The starting design is a 125-residue nanobody directed at the transcription factor Pcc1 from Caldivirga. Its predicted position on the target is uncertain, so none of its residues has a dependable partner.

Target sequence: MTSRVSDSEPIEVSIRLRLSEDNEVVYRVFKVMEPEFKFKRGMVSTYLSNGDVVVVIKASDINSARSLINGVLKHIYLILSLQSGN

Starting nanobody: DVQLVESGGGLVQPGGSLRLSCAASGFTSSFYIVGWFRQAPGKEREFIGAILWVGSSAYYAISERGRFTISRDNSKNTLYLQMNSLRPEDTAVYYCAAVRLGSLRYKYSDGYDYWGQGTLVTVSS

Modelled complex:
Amino acid sequence: MTSRVSDSEPIEVSIRLRLSEDNEVVYRVFKVMEPEFKFKRGMVSTYLSNGDVVVVIKASDINSARSLINGVLKHIYLILSLQSGN
Amino acid sequence: DVQLVESGGGLVQPGGSLRLSCAASGFTSSFYIVGWFRQAPGKEREFIGAILWVGSSAYYAISERGRFTISRDNSKNTLYLQMNSLRPEDTAVYYCAAVRLGSLRYKYSDGYDYWGQGTLVTVSS
Repeated sequence: MTSRVSDSEPIEVSIRLRLSEDNEVVYRVFKVMEPEFKFKRGMVSTYLSNGDVVVVIKASDINSARSLINGVLKHIYLILSLQSGN
Repeated sequence: DVQLVESGGGLVQPGGSLRLSCAASGFTSSFYIVGWFRQAPGKEREFIGAILWVGSSAYYAISERGRFTISRDNSKNTLYLQMNSLRPEDTAVYYCAAVRLGSLRYKYSDGYDYWGQGTLVTVSS
């Protein structure tokens, strides 16, 4: 069952990544992943801004925001680790 | 259901090259980490490298063994392992493996949910 996503989400978090050469892969992964995050009472939107990747999290409450932030950071870590061979 | 089938193994002389293939099927709209492992007789499975498998795009982790290169044909569901300057100690069964993106244990065999049957590479003169 889909939780109601508020037309006016009171919590917004932006994560800006300034990467020298991994911007494209992070952007592409997150664009495809955006639907996966909507099941957590919020949404994730991704765009490029002056070559930076910006991931915007909108959530109806602090618990949902925390969950989405953690999910976004986990996936950033995984993508960057694979790109560096770590 | 995810299925992985390795091919391209065989007998090769030291200093030679070989390209292994991993045919993947059953990937849905989800994302995967797809990796190569090998297991020499009497040893644990050893991580070689992995890539992201995202839609029609793939991004490479460089192989932890500099003689080995991992790639994907974007028009096919096939992962490749190019092995150059082969040595007798590269003799092993080579496996491809997959797990949904989200696993933090992509360098370890227990971090993967799907495995191929393996393909044997023998490096001997």

All structures and binding effects here are computed, not measured. Numbering runs sequentially along each chain rather than by an antibody scheme. Each candidate makes substitutions in the running best, initially the starting design, and CDR1, CDR2 and CDR3 are the binder's three recognition loops.

## Candidate 1: R100K

The binder's CDR3 arginine, with no established contact, becomes lysine. In the prediction, R100K appears inconsequential for binding and is not kept. Both side chains are long and positive, but the placement remains too uncertain to say whether that charge matters.

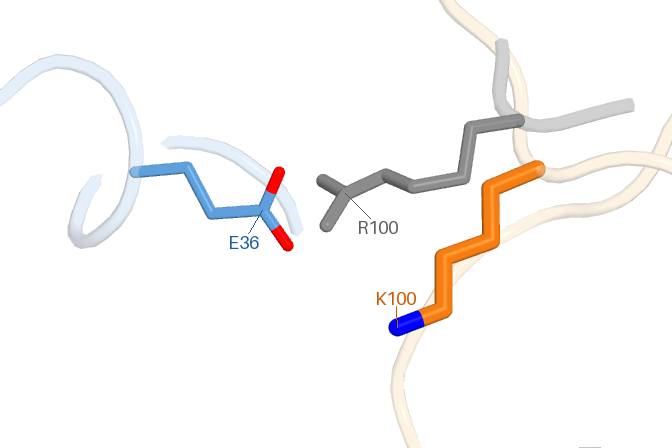
R100K beside target E36, with the old side chain gray, the new one orange and the target blue. Dashes in these pictures mark polar contacts in a single prediction; the description keeps to bonds found in a majority of the models.

## Candidate 2: S103N/Y106W

In CDR3, a small hydroxyl gives way to an amide, and a tyrosine to the larger tryptophan. The predicted verdict on S103N/Y106W is neutral. No reliable interface emerges, and the starting design stays.

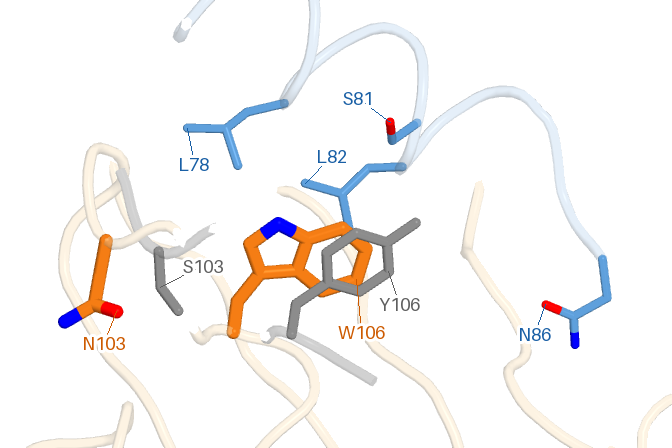
S103N/Y106W with target L78, S81, L82 and N86.

## Candidate 3: Y108G

This substitution removes an entire aromatic side chain from CDR3. Following Y108G, the target is expected to be bound worse than by the running best. Glycine may loosen the loop, though no trustworthy contacts support that explanation.

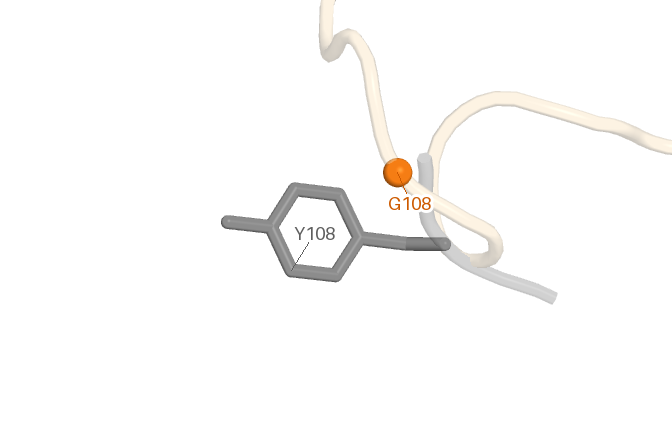
Y108G, with no target residue near enough to draw.

## Candidate 4: Y59M/L101Y

CDR2 trades a ring for flexible methionine, while CDR3 trades leucine for a ring. Introducing Y59M/L101Y leaves the binder's predicted affinity about unchanged. The nanobody still has no definite site, and neither substitution is retained.

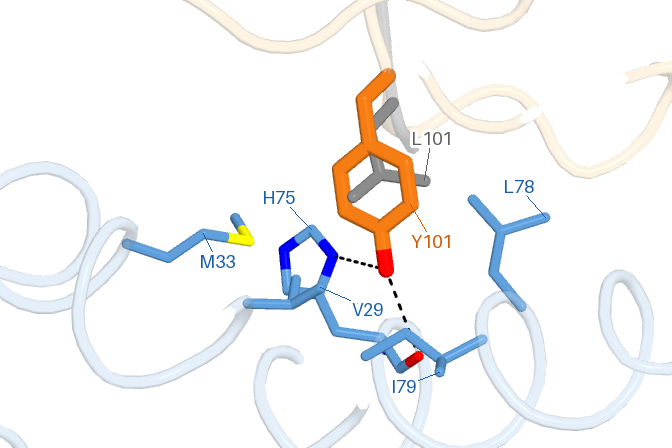
L101Y with target V29, M33, H75, L78 and I79.

## Candidate 5: I33D/G102D/L104M

Aspartates enter CDR1 and CDR3, and a CDR3 leucine becomes methionine. According to the prediction, I33D/G102D/L104M makes the binder worse at holding the target. Two new charges could be costly to bury, but the binding geometry is unresolved and the three effects cannot be separated.

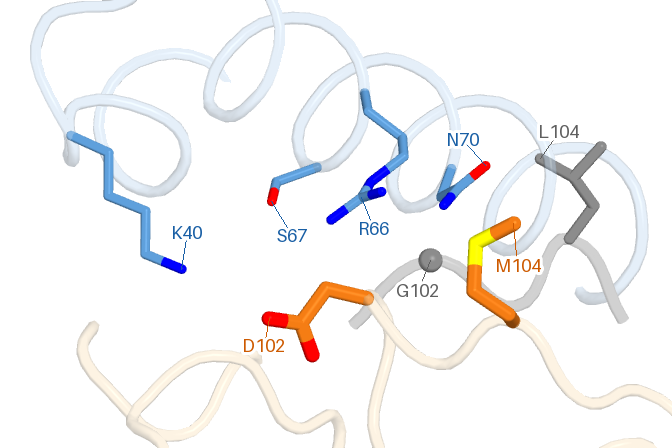
G102D/L104M with target K40, R66, S67 and N70, the old binder overlaid on the new pose.

## Candidate 6: G102E

Here the CDR3 glycine alone takes on an acidic side chain. If the binder undergoes G102E, its complex is predicted to form less readily. Contacts remain uncertain, but the position may need glycine's small size or backbone freedom.

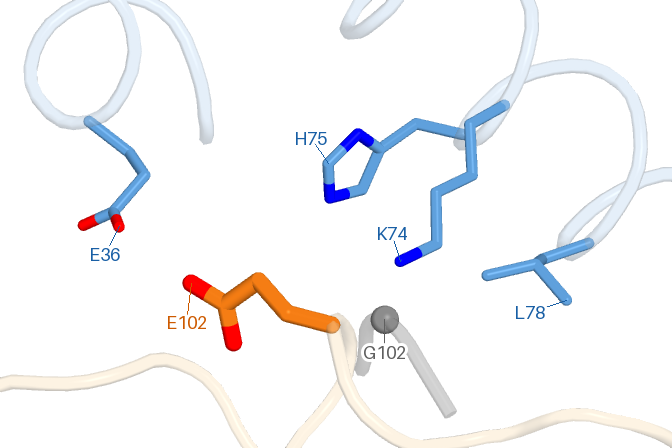
G102E with target E36, K74, H75 and L78.

## Candidate 7: S103F

A small polar residue in CDR3 becomes a large hydrophobic one. As modelled, S103F appears detrimental to binding. The ring brings no settled interface, so contacts cannot explain the loss.

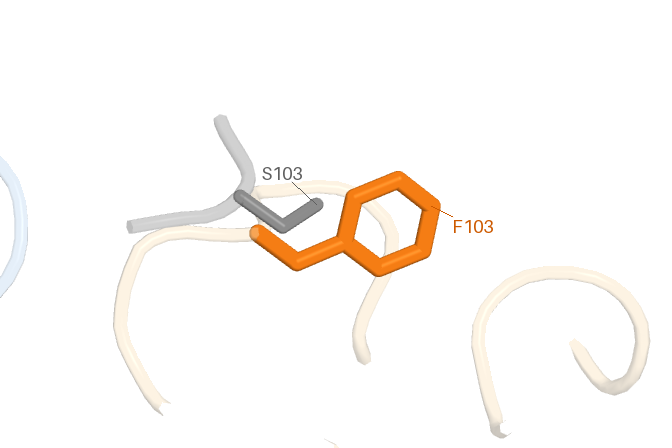
S103F, with no target residue within drawing range.

## Candidate 8: I33M/V54L/Y59E

Two hydrophobic residues in CDR1 and CDR2 change shape, and a CDR2 tyrosine becomes acidic. The computed verdict on I33M/V54L/Y59E is a loss. With the placement still doubtful, no single substitution can be blamed.

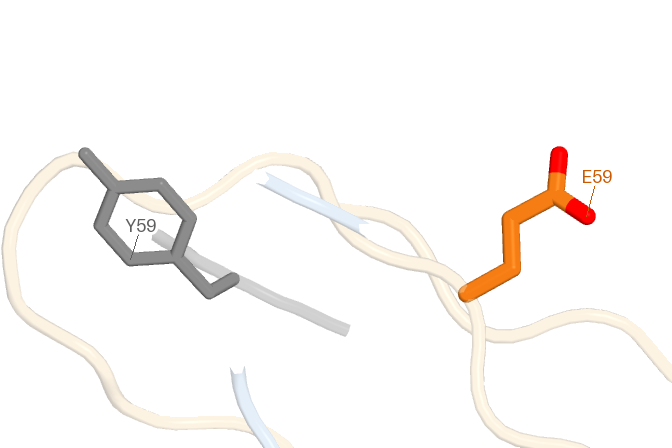
Y59E, with the old binder overlaid on the new pose and no target residue close enough to show.

## Candidate 9: L52Y/S103K/Y106I

CDR2 gains a ring, while CDR3 gains a positive charge and gives up a ring. Following L52Y/S103K/Y106I, the target is predicted to be held less well than by the running best. There are no dependable contacts to suggest why.

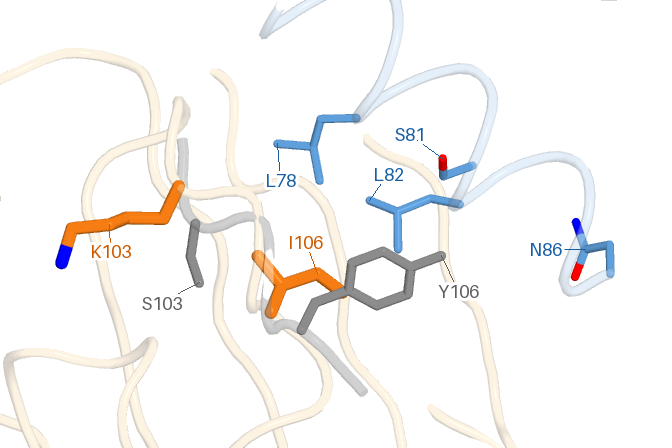
S103K/Y106I with target L78, S81, L82 and N86.

## Candidate 10: Y59I/G102K/L104V

Beta-branched residues enter CDR2 and CDR3, and lysine replaces the CDR3 glycine. Introducing Y59I/G102K/L104V decreases the computed affinity, so the starting design remains the running best. The pose is again unresolved. The result fits a preference for glycine at binder position 102, without isolating it.

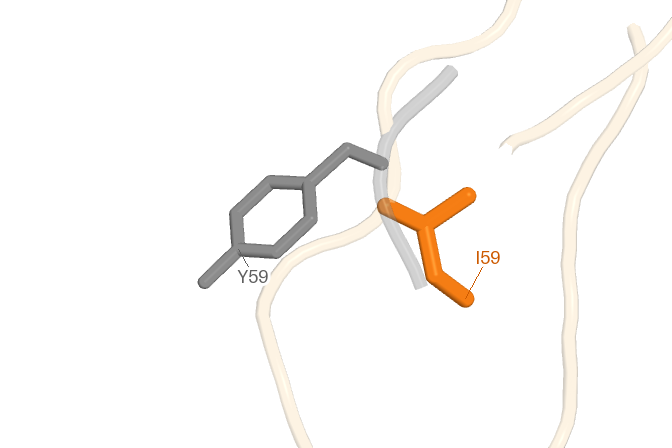
Y59I, with the old binder superimposed on the new pose and no target residue in range.

## Candidate 11: F31V/S57K

A CDR1 phenylalanine shrinks to valine, and a CDR2 serine becomes lysine. Neither old residue has an assignable partner. According to the prediction, F31V/S57K makes the binder far better at holding the target, and it becomes the running best.

The nanobody now has a defined site. Its V31 rests against V29, V32 and M33, a hydrophobic patch on a target helix. Its K57 forms salt bridges with the target's loop residues E21 and D22 and lies against target Q83. Valine plausibly fits where a ring is too bulky, while lysine supplies a complementary charge. Either or both could account for the gain.

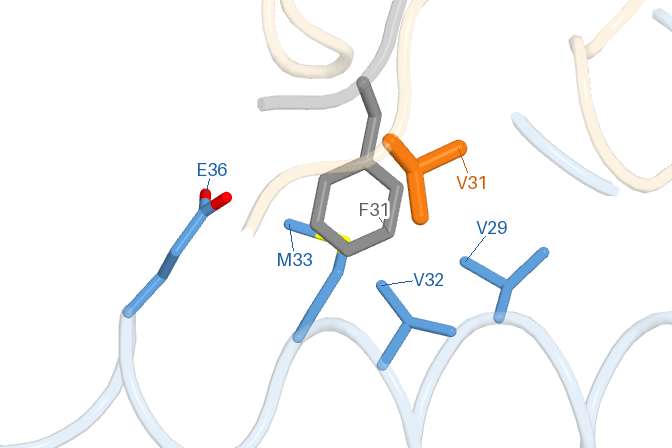
F31V with target V29, V32, M33 and E36.

## Candidate 12: V54L/A58P/D110S

In CDR2, V54 only grazes target R28 and V29, and A58 only brushes target L82 and G85. D110 in CDR3 makes no lasting contact. If the binder undergoes V54L/A58P/D110S, its complex is expected to form more readily, and all three are carried forward.

L54 now packs against target R28 and V29 and makes a backbone hydrogen bond to R28. P58 remains marginal, and S110 has no steady partner. Elsewhere, binder S56 gains a hydrogen bond to target Q83, while K57 loses its bridge to target D22. Leucine's longer reach is a likely contributor, although proline could also help by stiffening the loop.

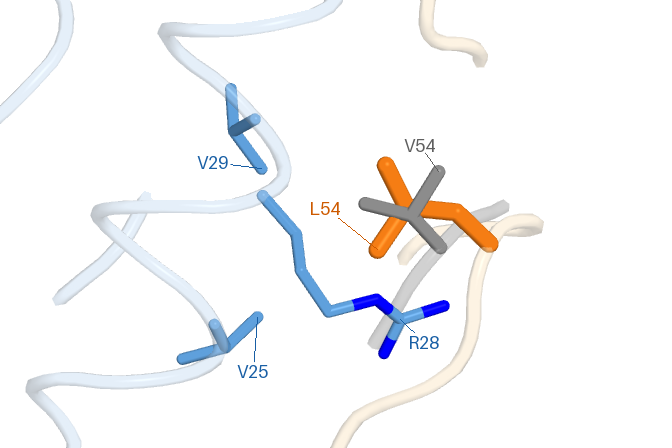
V54L with target V25, R28 and V29.

## Candidate 13: V31I/Y59I/G102F

Binder V31 touches target V29, V32 and M33, Y59 lies against target L82 and N86, and the G102 backbone hydrogen-bonds to target K74. In the prediction, V31I/Y59I/G102F appears strongly detrimental to binding and is dropped.

I31 keeps V32 and M33 but loses V29, I59 touches only target G85, and binder K57 loses its bridge to target E21. F102 preserves the backbone bond. Extra bulk at 31 and 102 may shift the binder, while removing the ring at 59 may cost packing, but their shares are unknown.

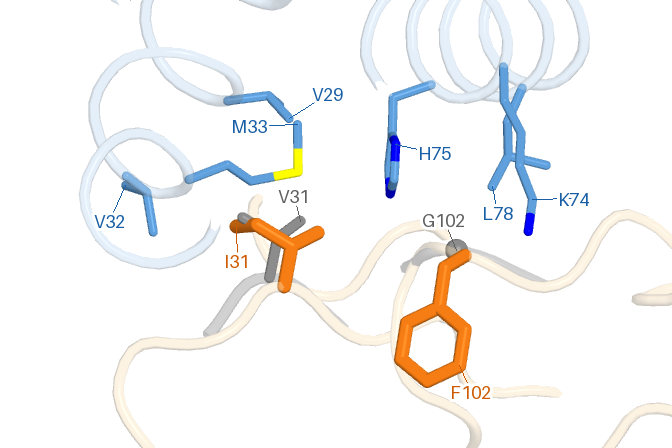
V31I/G102F with target V29, V32, M33, K74, H75 and L78.

## Candidate 14: V31F/G102F/Y106V

Binder V31 on the hydrophobic patch and G102 beside target K74 change again. So does Y106, which packs against target L78 and L82 and hydrogen-bonds to S81. The predicted verdict on V31F/G102F/Y106V is a large loss, and the running best stands.

The nanobody no longer has a reliable placement. Every design with F31 shares this trait, which is consistent with a ring fitting poorly there, but the two CDR3 substitutions could also be responsible.

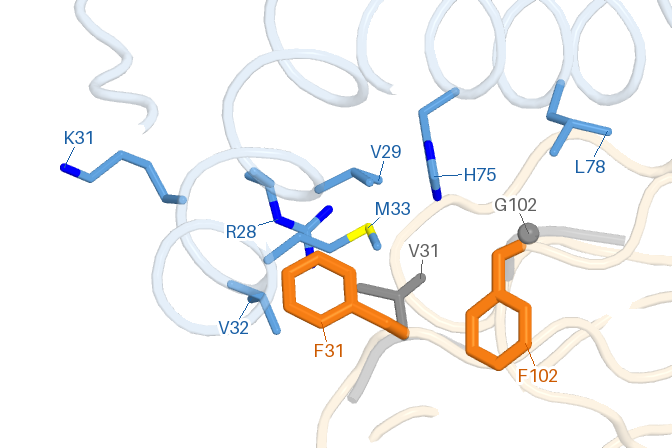
V31F/G102F with target R28, V29, K31, V32, M33, H75 and L78, the variant overlaid on the earlier design's pose.

## Candidate 15: S56T

S56 in CDR2 hydrogen-bonds to target Q83, and threonine keeps the hydroxyl while adding a methyl group. Following S56T, the target is predicted to be bound better than by the running best, so the substitution is kept.

T56 retains the bond to Q83 and adds another through its backbone. Binder L54 now reaches target V32 and binder L101 reaches target I79, although Y106 loses its hydrogen bond to target S81. Threonine's branching probably steadies the loop in a shape that seats the binder more closely.

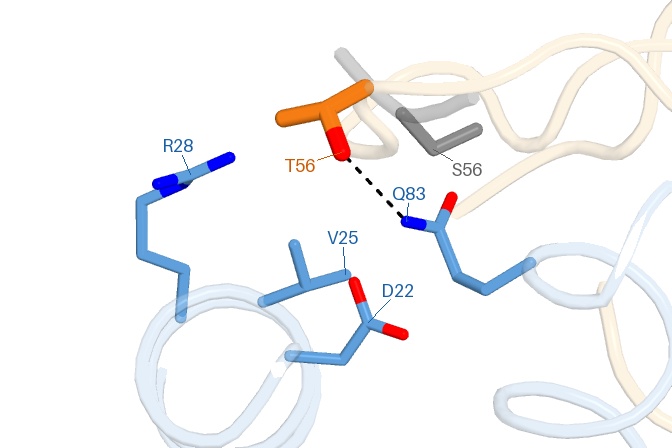
S56T with target D22, V25, R28 and Q83.

## Candidate 16: Y106V

Binder Y106 spans target L78 and L82, one helical turn apart. Introducing Y106V greatly decreases the predicted affinity, and the tyrosine stays.

V106 touches only L82, and binder K57 loses a hydrogen bond to the backbone of target Q83. Valine is hydrophobic but seems too short to cover both leucines. Since the running best already lacks the bond to S81, the ring's reach probably matters more than its hydroxyl. This agrees with the neutral candidate containing Y106W and the poorer one containing Y106I, though both carry other substitutions and have uncertain poses.

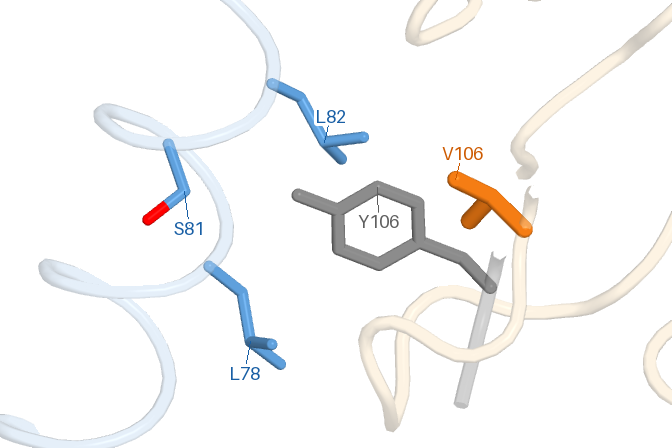
Y106V with target L78, S81 and L82.

## The final design and what Pcc1 asks of a binder

The best design overall is candidate 15, which carries F31V/V54L/S56T/K57 in place of S57 together with A58P/D110S. It is predicted to bind far better than the start, with a confidently modelled interface.

Final nanobody: DVQLVESGGGLVQPGGSLRLSCAASGFTSSVYIVGWFRQAPGKEREFIGAILWLGTKPYYAISERGRFTISRDNSKNTLYLQMNSLRPEDTAVYYCAAVRLGSLRYKYSSGYDYWGQGTLVTVSS

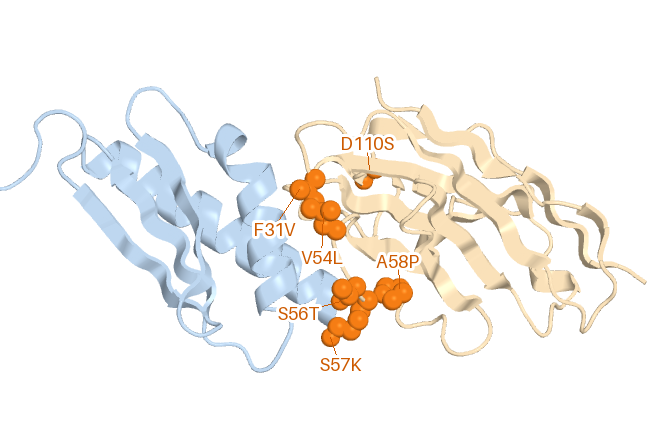
The final complex, with the target pale blue, the binder pale orange and side chains that differ from the start as orange spheres.

The predictions favor hydrophobic cover over two helical stretches of the target. On the first, binder V31 and L54 share target V29 and V32, while V31 and L101 meet M33. On the second, binder L101, L104 and Y106 surround target L78, L52 and L101 meet I79, and I33, L52, Y59 and Y106 gather around L82. The favored side chains are compact at 31, longer and aliphatic at 54, and aromatic at 106.

Polar contacts complete the site. Binder K57 pairs with target E21 and, in the final model, with D22 again, while binder R100 and S30 engage target E36. Positive side chains thus suit 57 and 100. Threonine is favored over serine at 56, facing target Q83, and the backbones of binder L54 and G102 bond to target R28 and K74 respectively.

Single substitutions give the clearest support for T56, Y106 and G102. The predictions argue against shortening Y106 or replacing G102, since every candidate that changes this glycine fares worse. They also disfavor phenylalanine at 103, glycine at 108 and, on less direct evidence, bulk beyond valine at 31.